# Side-chain swaps in a minibinder against a HEPN domain-containing protein

Our target is a HEPN domain-containing protein from Spirochaetia.

Target sequence: MGEEQAKIHALNKIVSIIDEKASIYKNERKSMPNARAIAEKKLILDLIDDGMKLAKTILPKPVDLIKDLETLNKQFMNL

Starting minibinder: NHPYFHGAWRRLRRLVEIFAGGSPAAREEPPVPVPPEDEMEPEAKLYLEVLRRAIREGLSSREAWAIFRAIKAA

In silico complex, binder last:
Amino acid sequence: MGEEQAKIHALNKIVSIIDEKASIYKNERKSMPNARAIAEKKLILDLIDDGMKLAKTILPKPVDLIKDLETLNKQFMNL
Amino acid sequence: NHPYFHGAWRRLRRLVEIFAGGSPAAREEPPVPVPPEDEMEPEAKLYLEVLRRAIREGLSSREAWAIFRAIKAA
């Protein structure tokens, strides 16, 4: 597997994990203990940041995917 | 956009739409504050490390929470 293919696979995995954890957070955050909610939100924000950093190293640059990650980052900061 | 990201794109677009600022319900609950990691309460820091490990091992958020509770009970 080439270096570019490895980046693509890693980004797809990061997005899949974000999708799972963001969905659980949305559906369950009201019932989460405070420590759980803080840690889950921190992890989701870190994953989005990791995704943005990785995506910016991919050629050709996935501009629309980066834009959506940036939008989601801003949205999640207010949750 | 690159065809290898089609699935990721659909997931991200769906999330962006779900969390779009059209719902006022989120404004009735204040945002969860996330302090810098070195200022985070010990319980949250410990659970965050469990979550990071769970990702490396392919475990879900619910499995990570169960492991955390088991650690605290010991």

Every structure and binding effect we discuss is a computer prediction, not a measurement.

## Arg11 to Ser

Let's begin in the binder's first helix, where Arg11 rests against the target's Val15 and forms a salt bridge with its Asp19. With serine there, the binder ends up binding about as well as before in the prediction, so the starting design remains our baseline.

Serine gives up Val15 but hydrogen-bonds to Asp19. Apparently this position can do without a positive charge.

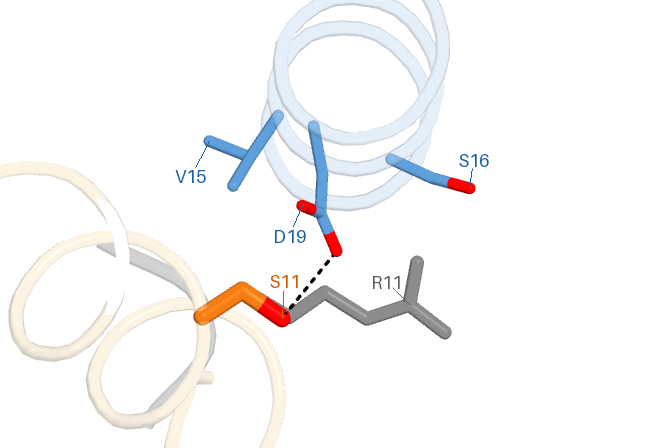
Arg11 to Ser near target Val15, Ser16 and Asp19, with the old side chain gray, the new one orange and target residues blue. Throughout, dashed lines are the polar contacts of just the one model drawn; a bond that most other predictions lack is treated as absent in the text.

## Leu51 to His

Over in the binder's third helix, Leu51 lies against target Ala39, Glu40 and Leu43. We assess histidine here, and the mutant is predicted to underperform the baseline by a wide margin.

Histidine holds on to Leu43 alone, and binder Arg62 loses its salt bridge to target Glu28. A flat, polar ring is probably a poor fit for this partly greasy patch. We keep leucine.

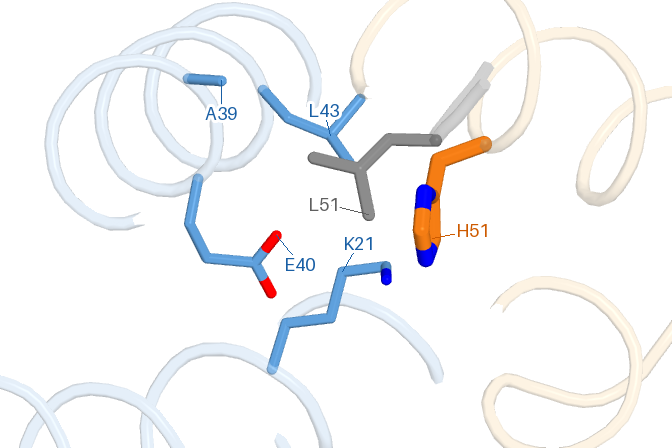
Leu51 to His, with target Lys21, Ala39, Glu40 and Leu43.

## Ala8 to Ile and Trp65 to Asp

Now two swaps together. Ala8, in the binder's first helix, touches target Asn12 and Val15, while Trp65, in its fourth, leans on target Pro33 and Arg36. This mutant's computed affinity is on par with the baseline, and neither swap is kept.

The isoleucine adds target Leu65, and the aspartate replaces tryptophan's packing with a salt bridge to Arg36. Both swaps may be harmless, or one may offset the other.

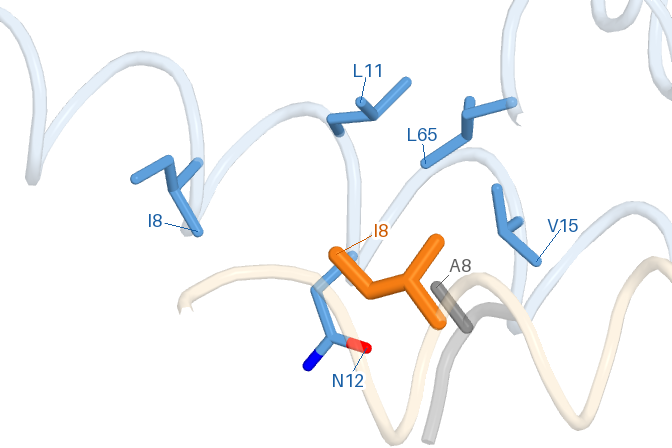
Ala8 to Ile, with target Asn12, Val15 and Leu65.

## Val32 to Trp

Binder Val32 sits in a loop, nestled against target Ala37, Ile38 and Lys41, with backbone hydrogen bonds to Lys41 and Leu79. When tryptophan is modeled here, the complex is destabilized, so valine stays.

The big ring touches target Asn34 and Ile38, and both hydrogen bonds are gone. Likely a compact side chain lets the loop come close enough for its backbone to engage.

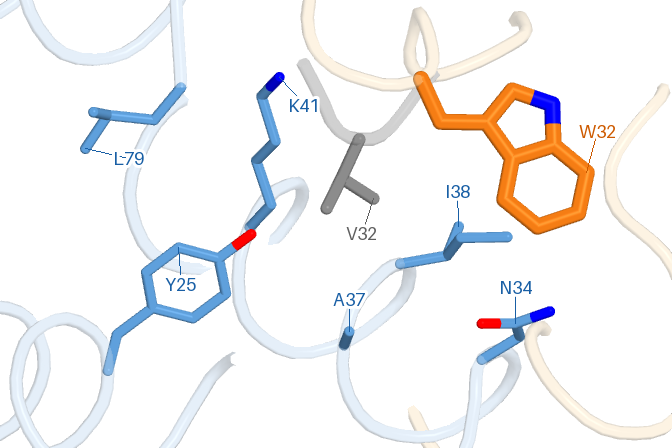
Val32 to Trp, with target Asn34, Ala37, Ile38, Lys41 and Leu79.

## Phe5 to Trp

In the binder's opening loop, Phe5 is surrounded by target Ile8, Leu11, Asn12, Ile58, Pro62 and Leu65. As for tryptophan, it leaves predicted binding about where it was, and the baseline stands.

The new ring keeps all those neighbors except Asn12. This largely hydrophobic pocket seems to accept a larger aromatic without rewarding it.

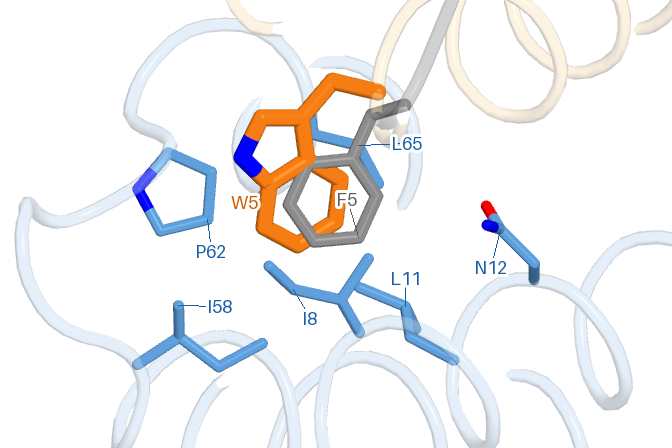
Phe5 to Trp among target Ile8, Leu11, Asn12, Ile58, Pro62 and Leu65.

## Trp9 to Ser and Glu29 to Met

The binder's Trp9, in the first helix, lies on target Asp64 and Leu65, and its loop residue Glu29 meets target Lys30. Assessed with both swaps, the binder is expected to outperform the baseline, and this mutant becomes the new one.

Serine only grazes target Leu65 and Asp68, while methionine lies along both Arg29 and Lys30 of the target. Those basic residues have long hydrocarbon stems, which may suit methionine. Removing a bulky ring might also let the helix settle, but we can't separate the two effects.

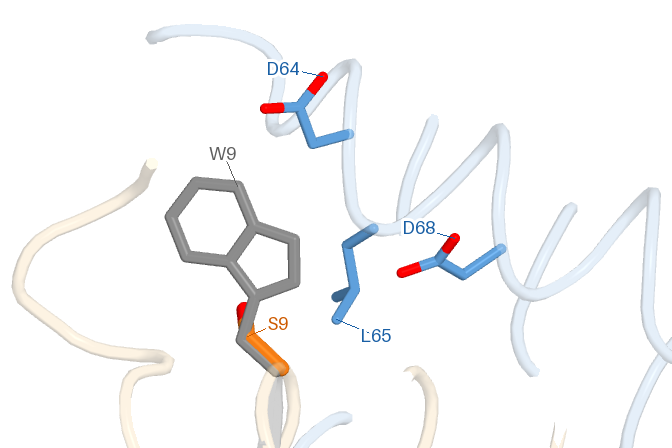
Trp9 to Ser, with target Asp64, Leu65 and Asp68.

## Met40 to Trp

Met40, in the loop before the binder's third helix, touches target Ile38 and Lys42. In silico, the tryptophan mutant's affinity declines relative to the baseline, so we keep methionine.

Tryptophan retains both partners and adds target Ala39, but binder Ala44 loses touch with Ile38. Perhaps the rigid ring crowds a junction that flexible methionine fills comfortably.

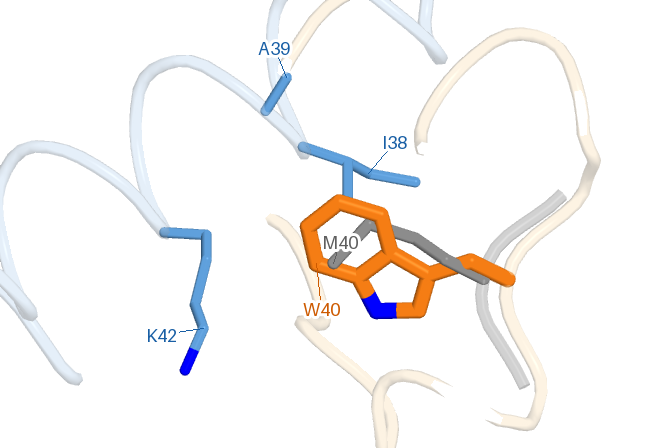
Met40 to Trp, with target Ile38, Ala39 and Lys42.

## Glu41 to Gly and Glu43 to Arg

Next door, binder Glu41 in the loop brushes target Ile38, and binder Glu43 in the third helix rests on target Ala35. When we model the pair of swaps, the complex is strongly destabilized, and both are dropped.

Neither new residue keeps a lasting contact, and binder Met40 comes away from Ile38. Those losses hardly explain so large an effect. Glycine may loosen the loop, or arginine may be unwelcome near a target helix already carrying Arg36, Lys41 and Lys42.

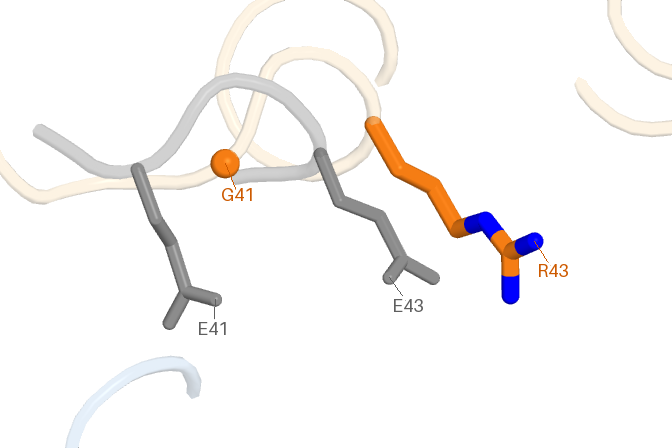
Glu41 to Gly and Glu43 to Arg, with the old binder laid onto the new pose and no target residue near enough to draw.

## Leu12 to Tyr and Pro31 to Ser

Leu12, in the binder's first helix, fits among target Val15, Leu65, Asp68 and Leu69. Binder Pro31, in a loop, touches target Asn78. With these swaps, the binder ends up binding worse in the prediction, and the baseline holds.

Tyrosine shifts toward target Ile18, Asp19 and Leu72 and hydrogen-bonds to Val15's backbone, while serine bonds to Asn78's backbone. The new bonds may not repay the lost packing on Leu65 and Leu69, or the lost stiffness of proline.

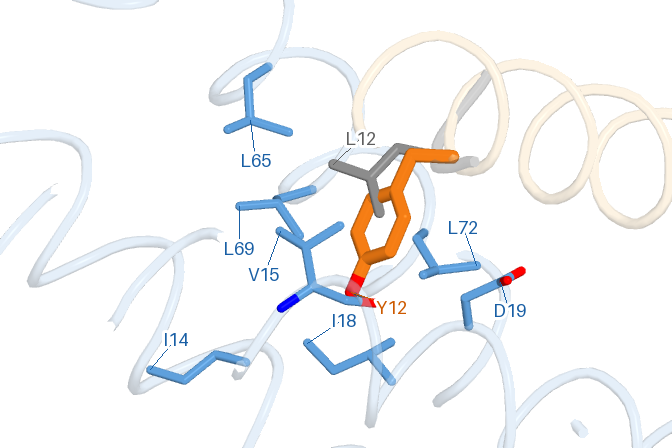
Leu12 to Tyr, with target Val15, Ile18, Asp19, Leu65, Leu69 and Leu72.

## Arg11 to Ser on the current baseline

Here we revisit binder Arg11, still touching target Val15 and paired with Asp19. Assessed in this background, the serine mutant is predicted to perform like the baseline, and isn't adopted.

This time serine only skims those two residues, a further hint that this salt bridge contributes little.

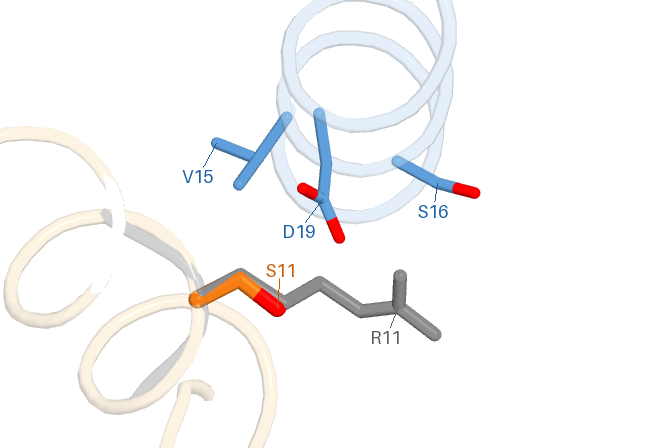
Arg11 to Ser, with target Val15, Ser16 and Asp19.

## Asn1 to Tyr and His2 to Leu

At the binder's tip, Asn1 hydrogen-bonds to target Asp64. Its neighbor His2 lies on target Pro60 and Pro62 and bonds to Pro60's backbone. The double mutant's computed affinity falls below the baseline, so we leave it behind.

Neither replacement settles on the target. These polar bonds plausibly tether the chain end, and greasier side chains offer no substitute.

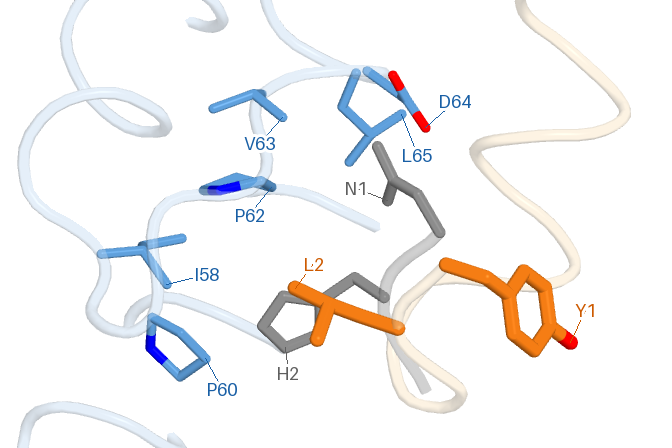
Asn1 to Tyr and His2 to Leu, with target Pro60, Pro62 and Asp64.

## Arg11 to Tyr and Leu15 to Thr

Back in the binder's first helix, Arg11 meets target Val15 and Asp19, and Leu15 meets target Asp19, Ala22 and Leu72. When these swaps are modeled, the complex loses stability, and neither carries forward.

Tyrosine scarcely reaches Asp19. Threonine hydrogen-bonds to it but abandons Ala22 and Leu72. Since serine can replace Arg11, the lost leucine packing is the likelier cause, though tyrosine's bulk could also matter.

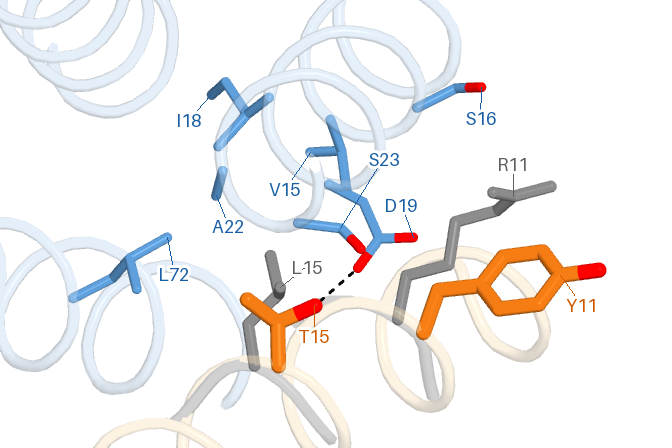
Arg11 to Tyr and Leu15 to Thr, with target Val15, Asp19, Ala22 and Leu72.

## Ala44 to Leu and Arg62 to Met

Ala44, in the binder's third helix, sits against target Ala35 and Ile38. Arg62, in its fourth, forms a salt bridge with target Glu28. As for this mutant, predicted binding ends up far worse, and we discard it.

Leucine touches target Ile38 and Ala39, while methionine finds no stable partner. Binder Met40, Glu43 and Tyr47 each lose some packing, as though leucine wedges the helices apart. The missing salt bridge may contribute too.

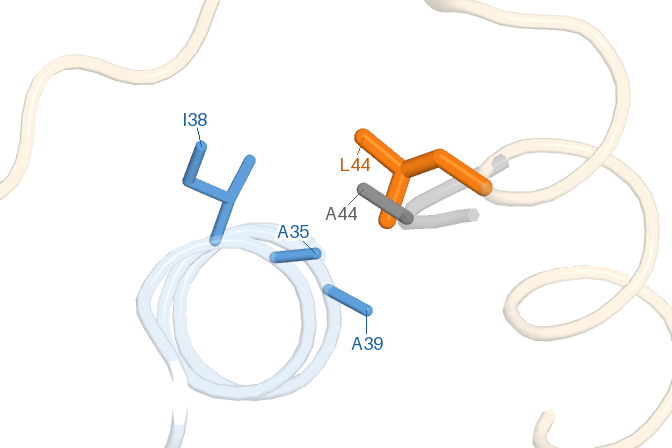
Ala44 to Leu, with target Ala35, Ile38 and Ala39.

## Phe5 to Trp and Ala20 to Thr

Binder Phe5 occupies its pocket around target Leu11 and Ile58, and binder Ala20, just past the first helix, grazes target Gln75. We assess both swaps, and the binder is predicted to underperform the baseline, which stays.

Tryptophan again gives up target Asn12, threonine settles against Gln75, and the binder's tip loses contacts with target Asp64 and Pro60. Tryptophan alone is neutral in the starting design, which casts suspicion on threonine or the combination, though the background differs.

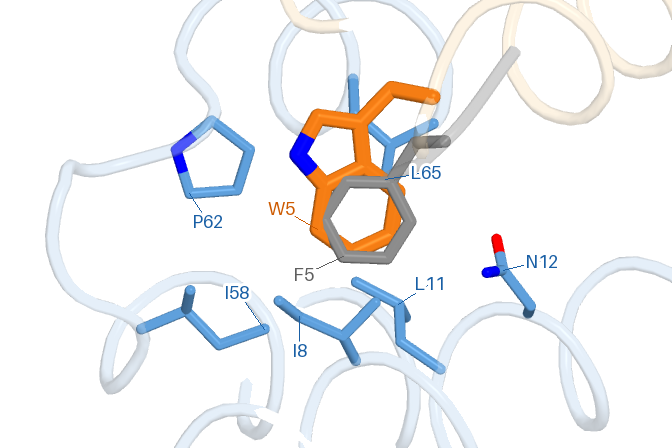
Phe5 to Trp, with target Ile8, Leu11, Asn12, Ile58, Pro62 and Leu65.

## Ile55 to Thr

Ile55, in the binder's third helix, contacts target Ile17, Lys21, Leu43 and Leu47. In silico, the threonine mutant's affinity improves over the baseline, and we carry it forward.

Threonine lets go of Leu47, keeps the others and adds a hydrogen bond to Lys21. It is branched like isoleucine but bears a hydroxyl, which probably suits this border between greasy and charged surface.

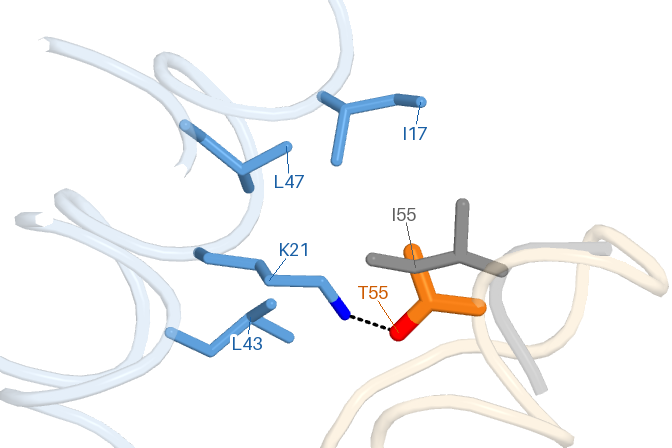
Ile55 to Thr, with target Ile17, Lys21, Leu43 and Leu47.

## Ala8 to Leu and Glu28 to Asp

Binder Ala8 now touches just target Val15, and the binder's own Glu28, in its second helix, has no regular partner. Modeled with both swaps, the complex is destabilized, so neither is kept.

Leucine adds target Asn12 and Leu65, and aspartate brushes target Lys30. Meanwhile, binder Tyr4 and Phe5 both lose their hold on Asn12. Leucine may be gaining contacts at its neighbors' expense, although we can't rule out the aspartate.

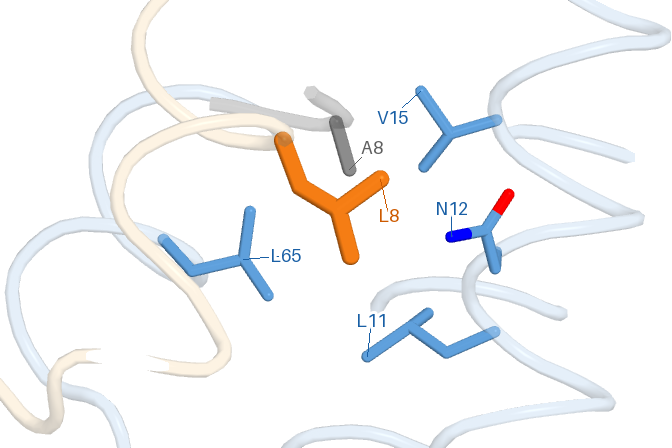
Ala8 to Leu, with target Leu11, Asn12, Val15 and Leu65.

## Arg11 to Thr and Gly21 to Pro

Binder Arg11 has its familiar target partners, Val15 and Asp19, while Gly21, in the binder loop after the first helix, has no steady one. With these swaps, the binder ends up binding better in the prediction, giving us a new baseline.

Threonine touches both Val15 and Asp19, without the salt bridge. Proline only skims target Gln75, but further along, binder Ala25 gains target Lys26, and binder Met29 gains target Tyr25 and Leu79. Proline may be steering that stretch into place, or threonine's compact fit may help.

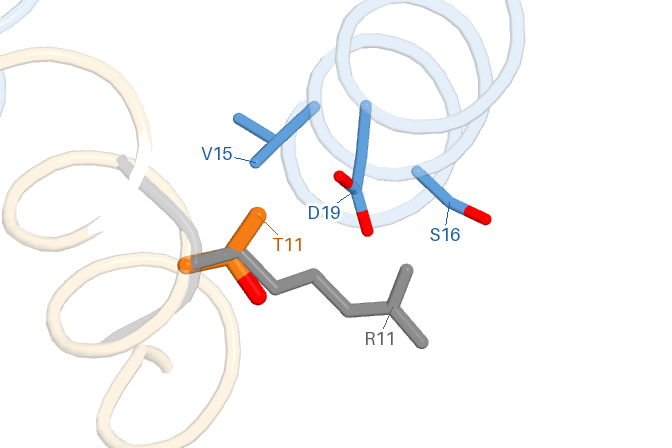
Arg11 to Thr, with target Val15, Ser16 and Asp19.

## Leu12 to Lys and Leu15 to Glu

In the binder's first helix, Leu12 lies on target Val15, Leu65, Asp68 and Leu69, and Leu15 on target Asp19 and Leu72. Assessed with both charges in place, the binder is expected to underperform the baseline, so the leucines stay.

Lysine makes no lasting contact, glutamate barely reaches the target, and binder Tyr4 moves from target Ile8 and Asn12 to Asp64, Leu65 and Asp68. Burying charges is costly, and this end of the binder seems to shift to avoid it.

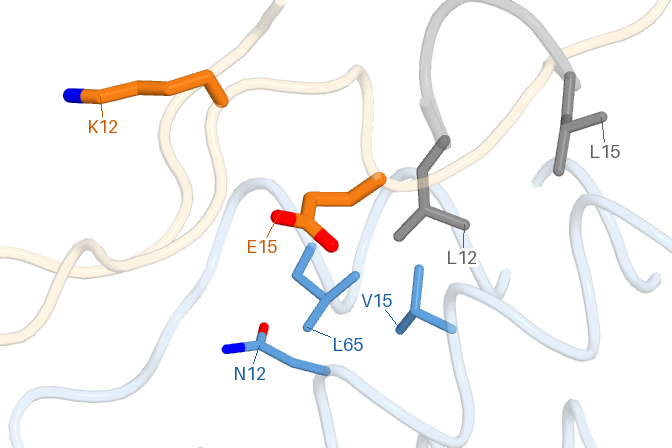
Leu12 to Lys and Leu15 to Glu near target Asn12, Val15 and Leu65, with the old binder laid onto the new pose.

## What this target wants from a binder

Our best design combines Trp9 to Ser, Arg11 to Thr, Gly21 to Pro, Glu29 to Met and Ile55 to Thr. It is predicted to bind far better than the start, with a confidently modeled interface.

Final sequence: NHPYFHGASRTLRRLVEIFAPGSPAAREMPPVPVPPEDEMEPEAKLYLEVLRRATREGLSSREAWAIFRAIKAA

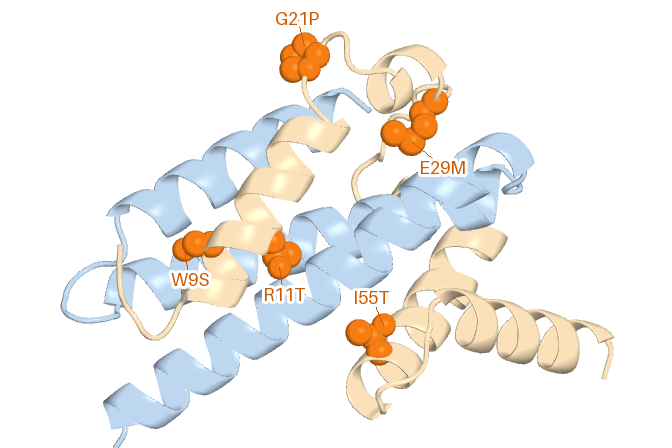
The final complex, with the target pale blue, the binder pale orange and side chains that differ from the start as orange spheres.

So what should you take away? The predictions favor two hydrophobic contact areas. In one, an aromatic at binder position 5 and leucines at 12 and 15 cover the target around Leu11, Val15, Leu65 and Leu72. Binder Phe19 extends that surface, though no swap tests it. In the other, binder Met40, a small Ala44 and Leu51 follow the target helix from Ala35 to Leu43. Between them, a compact Val32 appears to let the binder's backbone make its hydrogen bonds.

Around the edges, the predictions favor threonine at binder position 55, facing target Lys21. On evidence from paired swaps only, they also favor the binder's Ser9 with Met29 and Thr11 with Pro21, and keeping its polar tip, Glu41, Glu43 and Arg62. Position 11 needs no charge.

They disfavor tryptophan at binder positions 32 and 40, histidine at 51 and, again judging from pairs, extra bulk at 44 and polar or charged replacements for the leucines at 12 and 15.